The target was a four helix bundle protein.

Target sequence: MKEIIKNRTKKFASDCWKLCSKFPISREYNAYCNQLIRCSSSVGANYRAACRAKSTADFINKLKIVEEEADESMYFLELFSEITDKEKIEINRLHKEVNEILSIIVSSIKTIRSRTQKS

Starting nanobody, numbered sequentially along the chain: QLQLVETGGGLVKPGGSLRLSCVVSGFPVSYLKMAWVRQAPGKELEWVSSIRPSGDTIYYEDSVKGRFTISTDNAKNTLYLQMSSLKPEDTAVYYCARVLVKGNKYVYWGQGTQVTVSS

Modelled complex:
């Protein structure tokens, strides 16, 4: 499971970078592309840091960072859907992919909390 | 593109019930942080309830706890607010919104649906 998510998040970041390379060079596109590249890369980087966590609490805290960056990546992909007619299929595919990653992260947090919060 | 359409508002007597619906187009609702927000006449916007992705974390404003229930139907891509024990103070325009997890920012809004609680 962890290795699968490491690879998916790495590929997501690479694919977001490739998507951005297809857009026009302009102030408007560059600003959103820079943000998407930043947060999409942070998803995988923070997931790998979570996999090296020293405690359950540390693991959960790092997964919360992954959640934040994945959600923000979805937002910038939504913005691209609104501002351009270009690359719509790829934008929608990447949005779906990061949605699935986010669902996995949220489910992981829920499962770990239910195991550690027994009364 | 992401679109949010609220329905189900209307006139109801105190103590009555209503179910608000928010049909989400463009993206799966199950992976989005969503909220219900309301605005009473002459008042500021007030957060009512939020639901995080996968429906596993639900928050309510204190005055609606026990009376309102937020939920999603993934098959219909719809967010719901089940309201019961309605009070005149619940009279407002109700909006559904997509919320960024980071910073809890409302980034997409519906047009709203009117709820009126009156004798």
């Amino acid at each position: 499971m962890k290795e699968i998510i490491k690879n998916r998040t790495k590929k997501f970041a690479s694919d977001c970078w490739k998507l951005c390379s297809k857009f026009p060079i302009s102030r408007e596109y560059n600003a959103y592309c820079n943000q998407l590249i930043r947060c999409s890369s942070s998803v995988g980087a923070n997931y790998r840091a979570a996999c090296r966590a020293k405690s359950t609490a540390d693991f959960i805290n790092k997964l919360k960072i992954v959640e934040e960056e994945a959600d923000e990546s979805m937002y910038f992909l939504e913005l691209f859907s609104e501002i351009t007619d270009k690359e719509k299929i790829e934008i929608n595919r990447l949005h779906k992919e990061v949605n699935e990653i986010l669902s996995i992260i949220v489910s992981s947090i829920k499962t770990i909390r239910s195991r550690t919060q027994k009364s | 593109q992401l679109q949010l359409v609220e329905t189900g508002g209307g006139l109801v007597k105190p103590g009555g019930s209503l179910r608000l619906s928010c049909v989400v187009s463009g993206f799966p609702v199950s992976y989005l942080k969503m909220a219900w927000v309301r605005q009473a006449p002459g008042k500021e916007l007030e957060w009512v309830s939020s639901i995080r992705p996968s429906g596993d974390t639900i928050y309510y404003e204190d005055s609606v706890k026990g009376r309102f229930t937020i939920s999603t139907d993934n098959a219909k891509n719809t967010l719901y607010l089940q309201m019961s024990s309605l009070k005149p103070e619940d009279t407002a325009v109700y909006y559904c919104a997509r919320v960024l997890v980071k910073g809890n920012k409302y980034v997409y809004w519906g047009q709203g649906t009117q709820v009126t609680v009156s004798s």

All structures and binding outcomes here were computed, not measured.

The first round changed the nanobody's leucine 32 to phenylalanine in CDR1, where the leucine grazed the target's Met74 and Glu78. Computed binding went down, so the starting sequence remained the working design. The variant could not be placed reliably on the target, perhaps because the ring needed more room than was available.

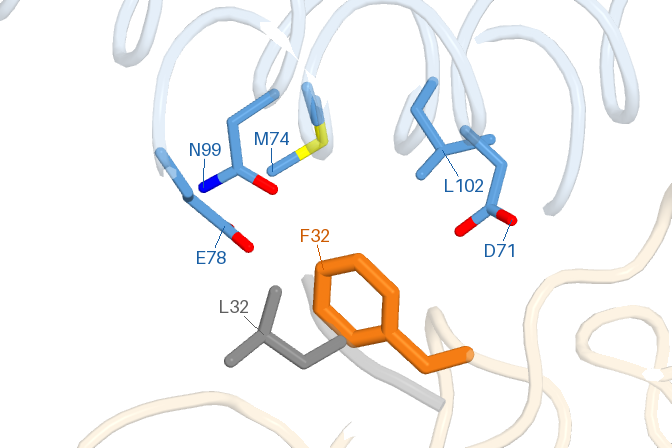
Leucine 32 (gray) to phenylalanine (orange), with target residues including Met74 and Glu78 in blue. Here and below, any dashes link polar atoms that lie close in one sampled model; the text goes by what most predictions agree on, which may be fewer bonds.

Round two made three mutations in CDR2: proline 53 to leucine, aspartate 56 to glycine and threonine 57 to arginine. Pro53 had brushed the target's Leu102 and Val106, Asp56 had brushed Val106 and Lys110, and Thr57 had no consistent partner. Computed binding went up, and this became the working design. Leu53 packed against Leu102 and Val106, while Gly56 only skimmed Lys110. Arg57 formed a salt bridge with the target's Glu67, though it also sat near the positive Arg113. Better hydrophobic packing may have helped, but no single mutation could be credited.

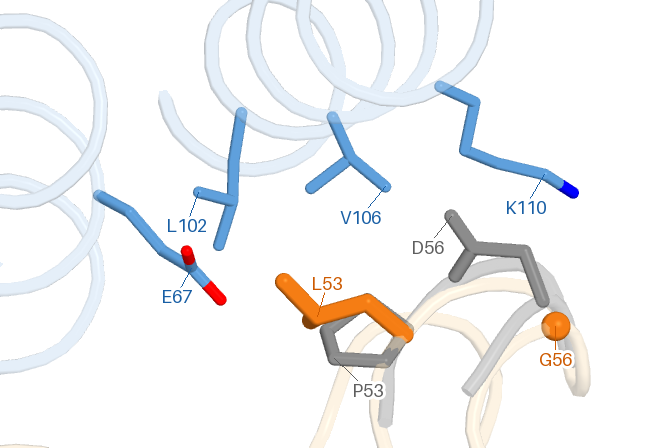
Proline 53 to leucine and aspartate 56 to glycine, beside target Leu102, Val106 and Lys110.

Next came valine 107 to alanine in CDR3, at a position resting on the target's Tyr75. The variant was expected to be a much weaker binder and had no dependable pose. Alanine was probably too short to cover the aromatic ring.

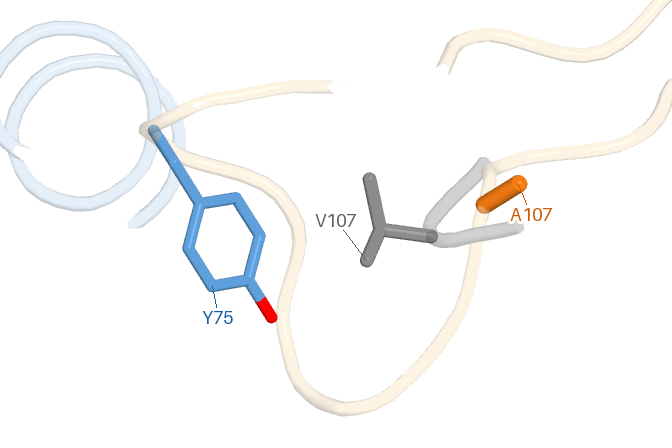
Valine 107 to alanine, overlaid on the earlier pose beside target Tyr75.

Round four changed lysine 102 to glutamate in CDR3. The lysine had formed salt bridges with the target's Glu69 and Glu72, despite lying near its Arg38. Computed binding fell sharply, and no convincing complex emerged. Reversing the charge likely turned attraction to those glutamates into repulsion.

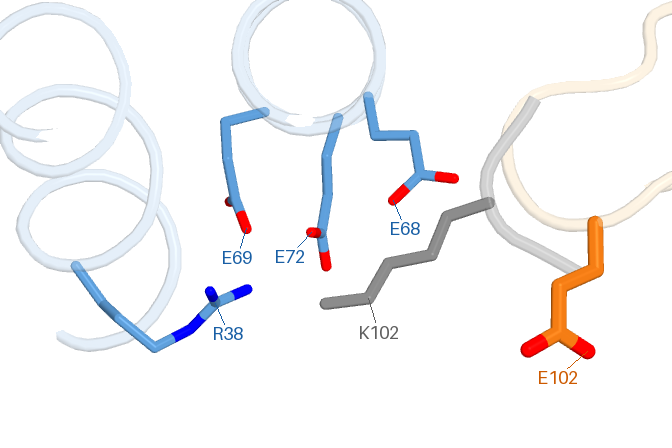
Lysine 102 to glutamate, overlaid on the earlier pose near target Arg38, Glu69 and Glu72.

Round five combined leucine 53 to tyrosine, arginine 98 to tyrosine and valine 101 to asparagine. Leu53 had packed against the target's Leu102 and Val106. In CDR3, Arg98 had bridged to the target's Asp71 and Glu78, and Val101 had met Asp71 through packing and a backbone hydrogen bond. Computed binding dropped steeply. With no reliable pose, the possible costs of lost charge, added bulk and changed polarity could not be separated.

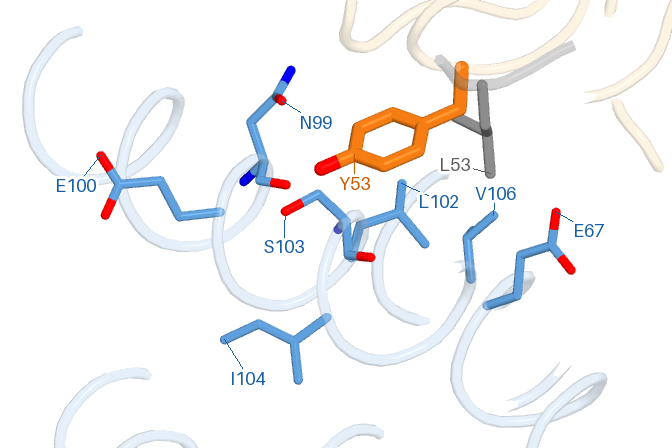
Leucine 53 to tyrosine, overlaid on the earlier pose near target Leu102, Ser103 and Val106.

Round six tried leucine 32 to asparagine, replacing a side chain that now lay against the target's Met74. The prediction was for a far weaker binder, with no settled placement. A polar amide was presumably a poor substitute for leucine beside the greasy methionine.

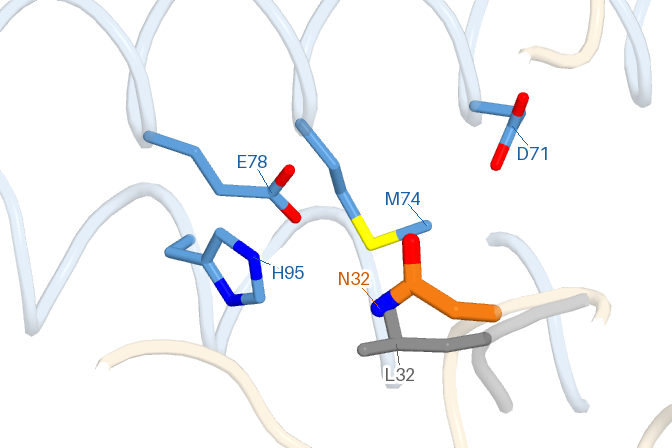
Leucine 32 to asparagine, overlaid on the earlier pose near target Met74 and Glu78.

In round seven, the mutation was phenylalanine 27 to leucine. This CDR1 ring had rested against the target's Glu78, Ser81 and His95. Computed binding went down a long way, leaving the pose uncertain. Leucine kept the hydrophobic character but probably could not replace the broad, flat surface.

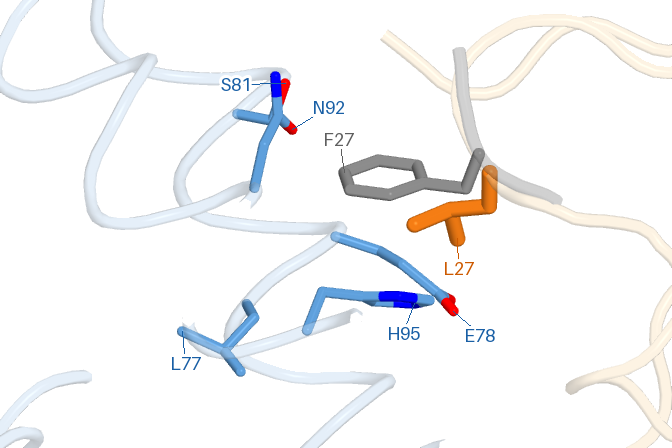
Phenylalanine 27 to leucine, overlaid on the earlier pose near target Glu78, Ser81 and His95.

Round eight tested arginine 98 to tyrosine alone, at the position paired with the target's Asp71 and Glu78. This variant was expected to bind much more weakly and could not be confidently positioned. The mutation was therefore damaging by itself, most likely because a neutral ring could not replace the salt bridges.

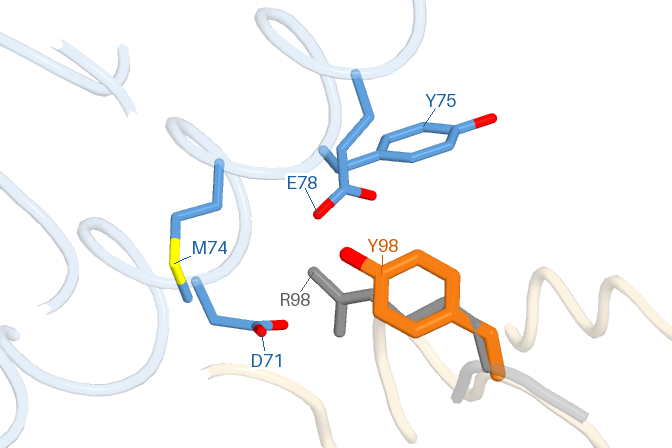
Arginine 98 to tyrosine, overlaid on the earlier pose near target Asp71 and Glu78.

Round nine changed lysine 102 to threonine, revisiting the partner of the target's Glu69 and Glu72. Computed binding went down heavily, with no trustworthy pose. Threonine carries no charge, so simply losing lysine's charge and reach appeared to be costly.

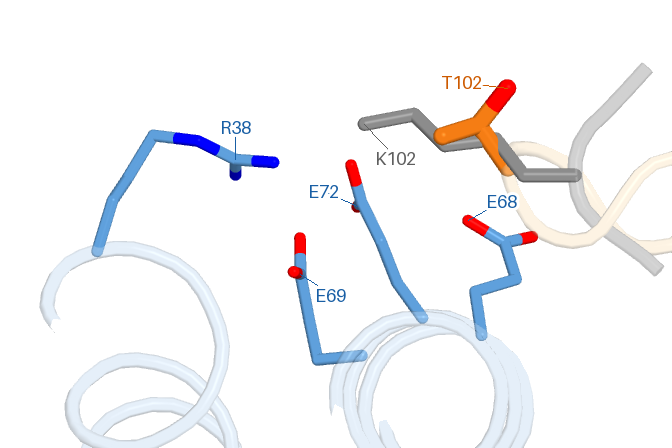
Lysine 102 to threonine, with target Arg38, Glu68, Glu69 and Glu72.

Phenylalanine 27 to histidine followed in round ten, again at the contact with the target's Glu78, Ser81 and His95. A much weaker binder was predicted, and its placement was unresolved. A ring alone was apparently not enough, as histidine is smaller and more polar than phenylalanine.

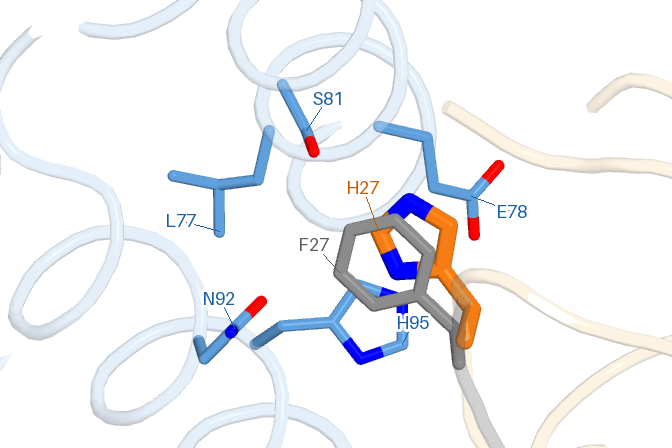
Phenylalanine 27 to histidine, overlaid on the earlier pose near target Glu78, Ser81 and His95.

Round eleven changed leucine 100 to isoleucine in CDR3, where the leucine sat against the target's Asp71 and Tyr75. Computed binding plunged, and no clear pose remained. The two side chains are the same size, which suggested that branching closer to the backbone spoiled the fit or the loop's shape.

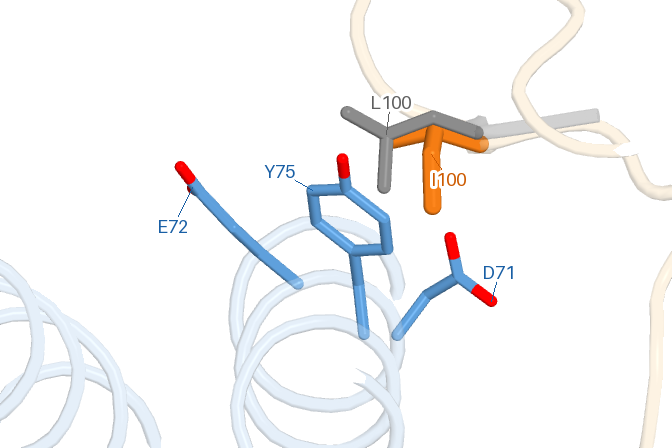
Leucine 100 to isoleucine, with target Asp71, Glu72 and Tyr75.

Round twelve took tyrosine 108 to tryptophan, altering another CDR3 contact with the target's Tyr75. The result was expected to be a far weaker binder. It lacked a reliable pose, possibly because the larger ring system crowded this patch.

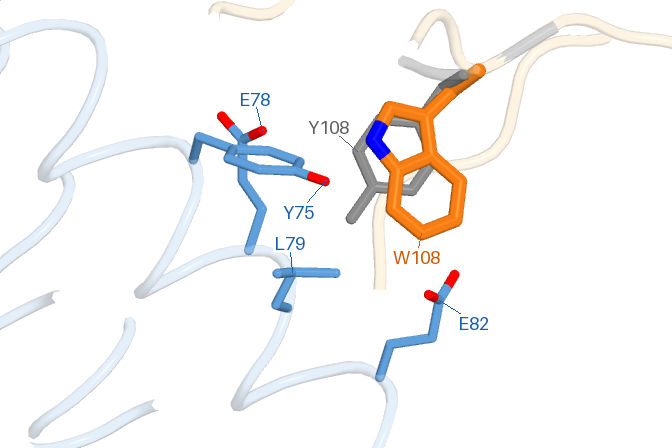
Tyrosine 108 to tryptophan, overlaid on the earlier pose near target Tyr75 and Glu82.

Round thirteen, still building on the design from round two, changed arginine 57 to leucine. The arginine had paired with the target's Glu67 while lying close to its Arg113. Computed binding rose, and the mutation joined the working design. Leu57 had no lasting contact of its own, but other residues adjusted. The binder's Tyr31 traded the target's Ser103 for His95 and Lys96, its Gly55 backbone gained a hydrogen bond to the target's Lys110, and its Leu53 lost its packing against Val106. These shifts, or relief from repulsion with Arg113, may have outweighed the lost salt bridge.

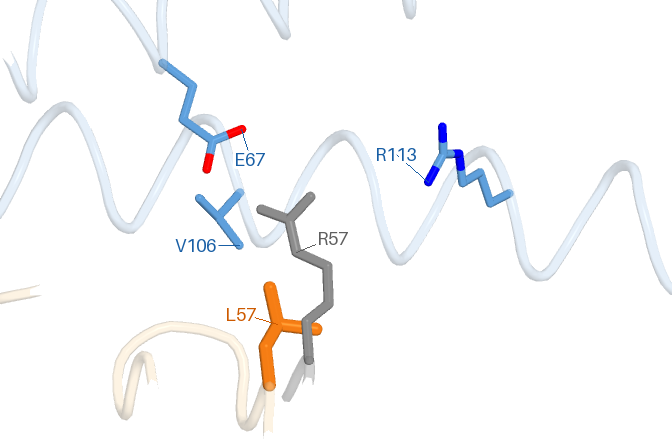
Arginine 57 to leucine, with target Glu67, Val106 and Arg113.

Round fourteen changed glycine 55 to valine in CDR2, where only the backbone had engaged the target's Lys110. The variant was expected to be a stronger binder and became the working design. Val55 kept that hydrogen bond and added packing against the target's Ser103 and Val106, plausibly covering surface that glycine had left bare. The binder's Phe27 also reached the target's Ile91, its Arg52 met Leu102, and its Ser54 hydrogen bonded to Asn99.

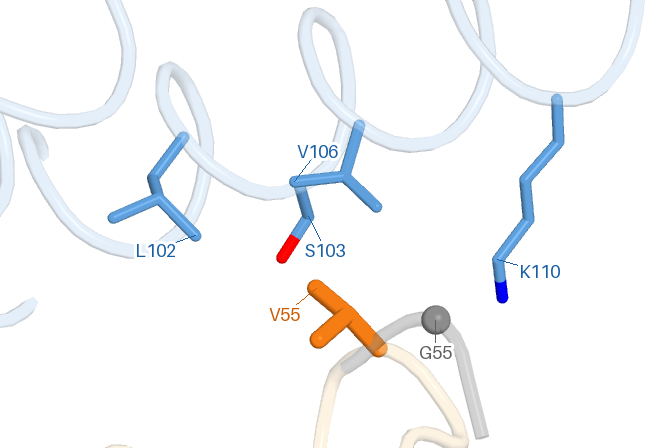
Glycine 55 to valine, with target Ser103, Val106 and Lys110.

Round fifteen combined phenylalanine 27 to tyrosine, leucine 32 to proline and valine 55 to aspartate. On the target, Phe27 had touched Glu78, Ser81, Ile91 and His95; Leu32 had grazed Met74, Glu78 and His95; and Val55 had engaged Ser103, Val106 and Lys110. Computed binding fell a long way, and the pose shifted. Tyr27 hydrogen bonded to Ser81 but lost Ile91. Pro32 met the target's Glu67, Asp71 and Leu102, while Asp55 left valine's partners for a salt bridge with the target's Lys64. The binder's Tyr31 moved over to Met74 and Glu78. The new contacts apparently did not repay the lost packing, though no one mutation could be blamed.

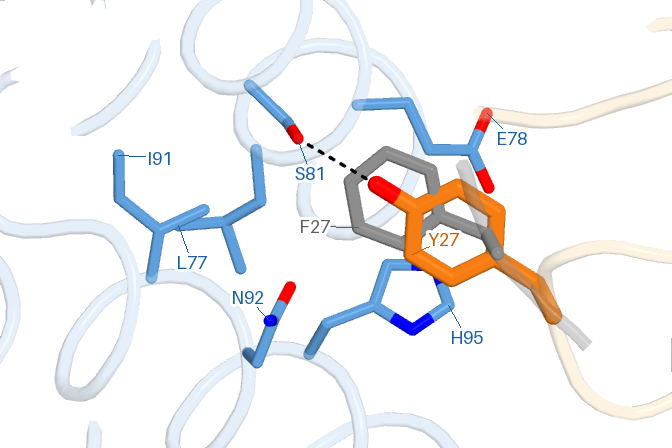
Phenylalanine 27 to tyrosine, with target Glu78, Ser81, Ile91 and His95.

Round sixteen changed valine 101 to arginine. The valine had packed against the target's Glu67, Glu68 and Asp71, with a backbone hydrogen bond to the last. Computed binding went down. Arg101 kept all of these and added a salt bridge to Glu67, although the binder's Tyr108 lost its packing against the target's Glu78. The contacts did not clearly explain the decline.

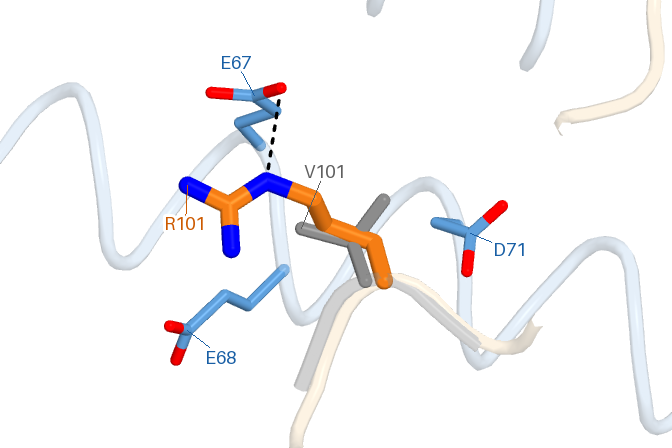
Valine 101 to arginine, with target Glu67, Glu68 and Asp71.

In round seventeen, arginine 52 to asparagine replaced a CDR2 residue that bridged to the target's Asp71 and leaned on its Leu102. A much weaker binder was expected. Asn52 found no stable partner, probably lacking both the length and the charge. The binder's Phe27 and Val55 also lost contact with the target's Ile91 and Ser103, respectively.

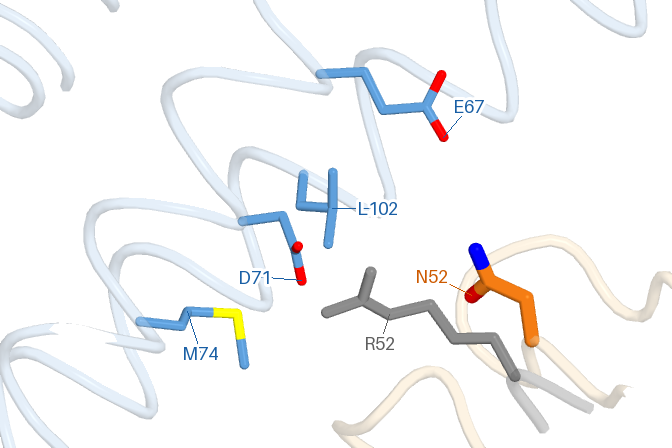
Arginine 52 to asparagine, with target Glu67, Asp71 and Leu102.

Round eighteen tried valine 101 to leucine, at the contact with the target's Glu67, Glu68 and Asp71. Computed binding declined. Leu101 kept the backbone hydrogen bond but lost Glu68. The binder's Arg52 left the target's Asp71 and Leu102 for Glu67, and its Ser54 lost the bond to Asn99. As with arginine, a longer side chain seemed to disturb contacts elsewhere.

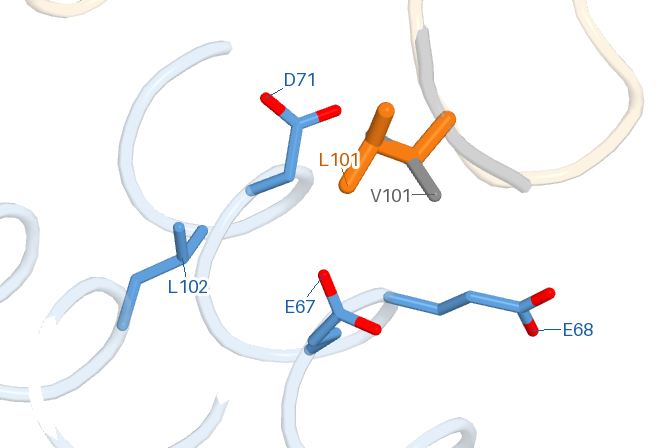
Valine 101 to leucine, with target Glu67, Glu68, Asp71 and Leu102.

Round nineteen changed lysine 102 to glutamine. The lysine had packed against the target's Glu68 and bridged to Glu69 and Glu72, near Arg38. The variant was expected to be a weaker binder. Gln102 kept the Glu68 contact, but losing the salt bridges likely cost more than escaping Arg38 saved.

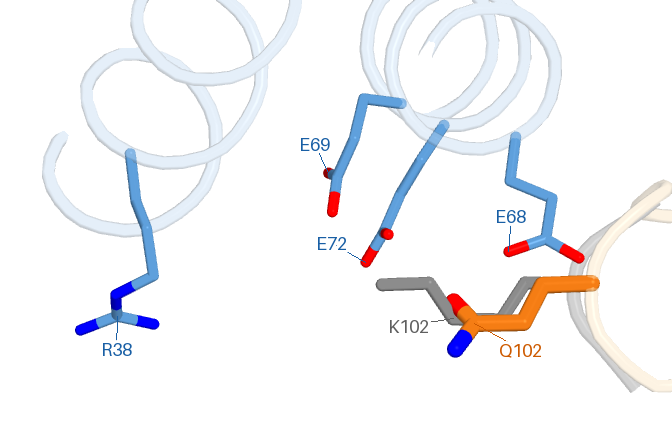
Lysine 102 to glutamine, with target Arg38, Glu68, Glu69 and Glu72.

The best design was the one from round fourteen, carrying Leu53, Val55, Gly56 and Leu57. It was expected to be a far stronger binder than the start, with a confidently modelled interface in which Leu57 now rested against the target's Lys110.

Final sequence: QLQLVETGGGLVKPGGSLRLSCVVSGFPVSYLKMAWVRQAPGKELEWVSSIRLSVGLIYYEDSVKGRFTISTDNAKNTLYLQMSSLKPEDTAVYYCARVLVKGNKYVYWGQGTQVTVSS

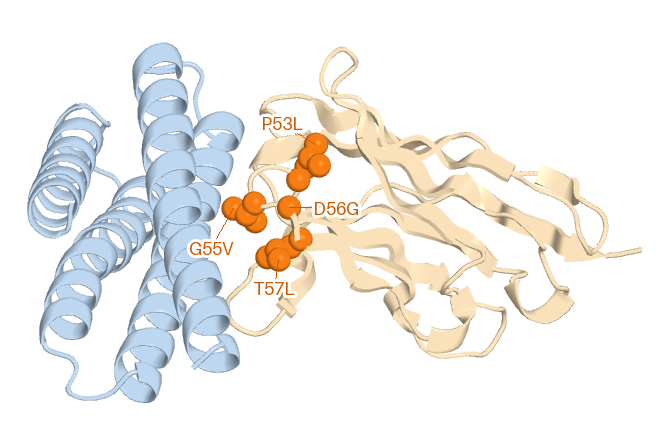
The final complex, with the target pale blue, the binder pale orange and the changed side chains as orange spheres.

Against this target, the predictions favored long, positive side chains at binder positions 52, 98 and 102, facing the target's acidic Glu69, Asp71, Glu72 and Glu78. They also favored closely fitted shapes: Phe27 against the target's His95, Leu32 near its Met74, a compact Val101 at Asp71, and Leu100, Val107 and Tyr108 around Tyr75. The gains came in CDR2, with valine at 55 reaching the target's Ser103 and Val106, and leucine preferred to arginine at 57, near Arg113. The predictions argued against removing the three key charges, reshaping the fitted side chains even conservatively, or assuming that an extra salt bridge would help.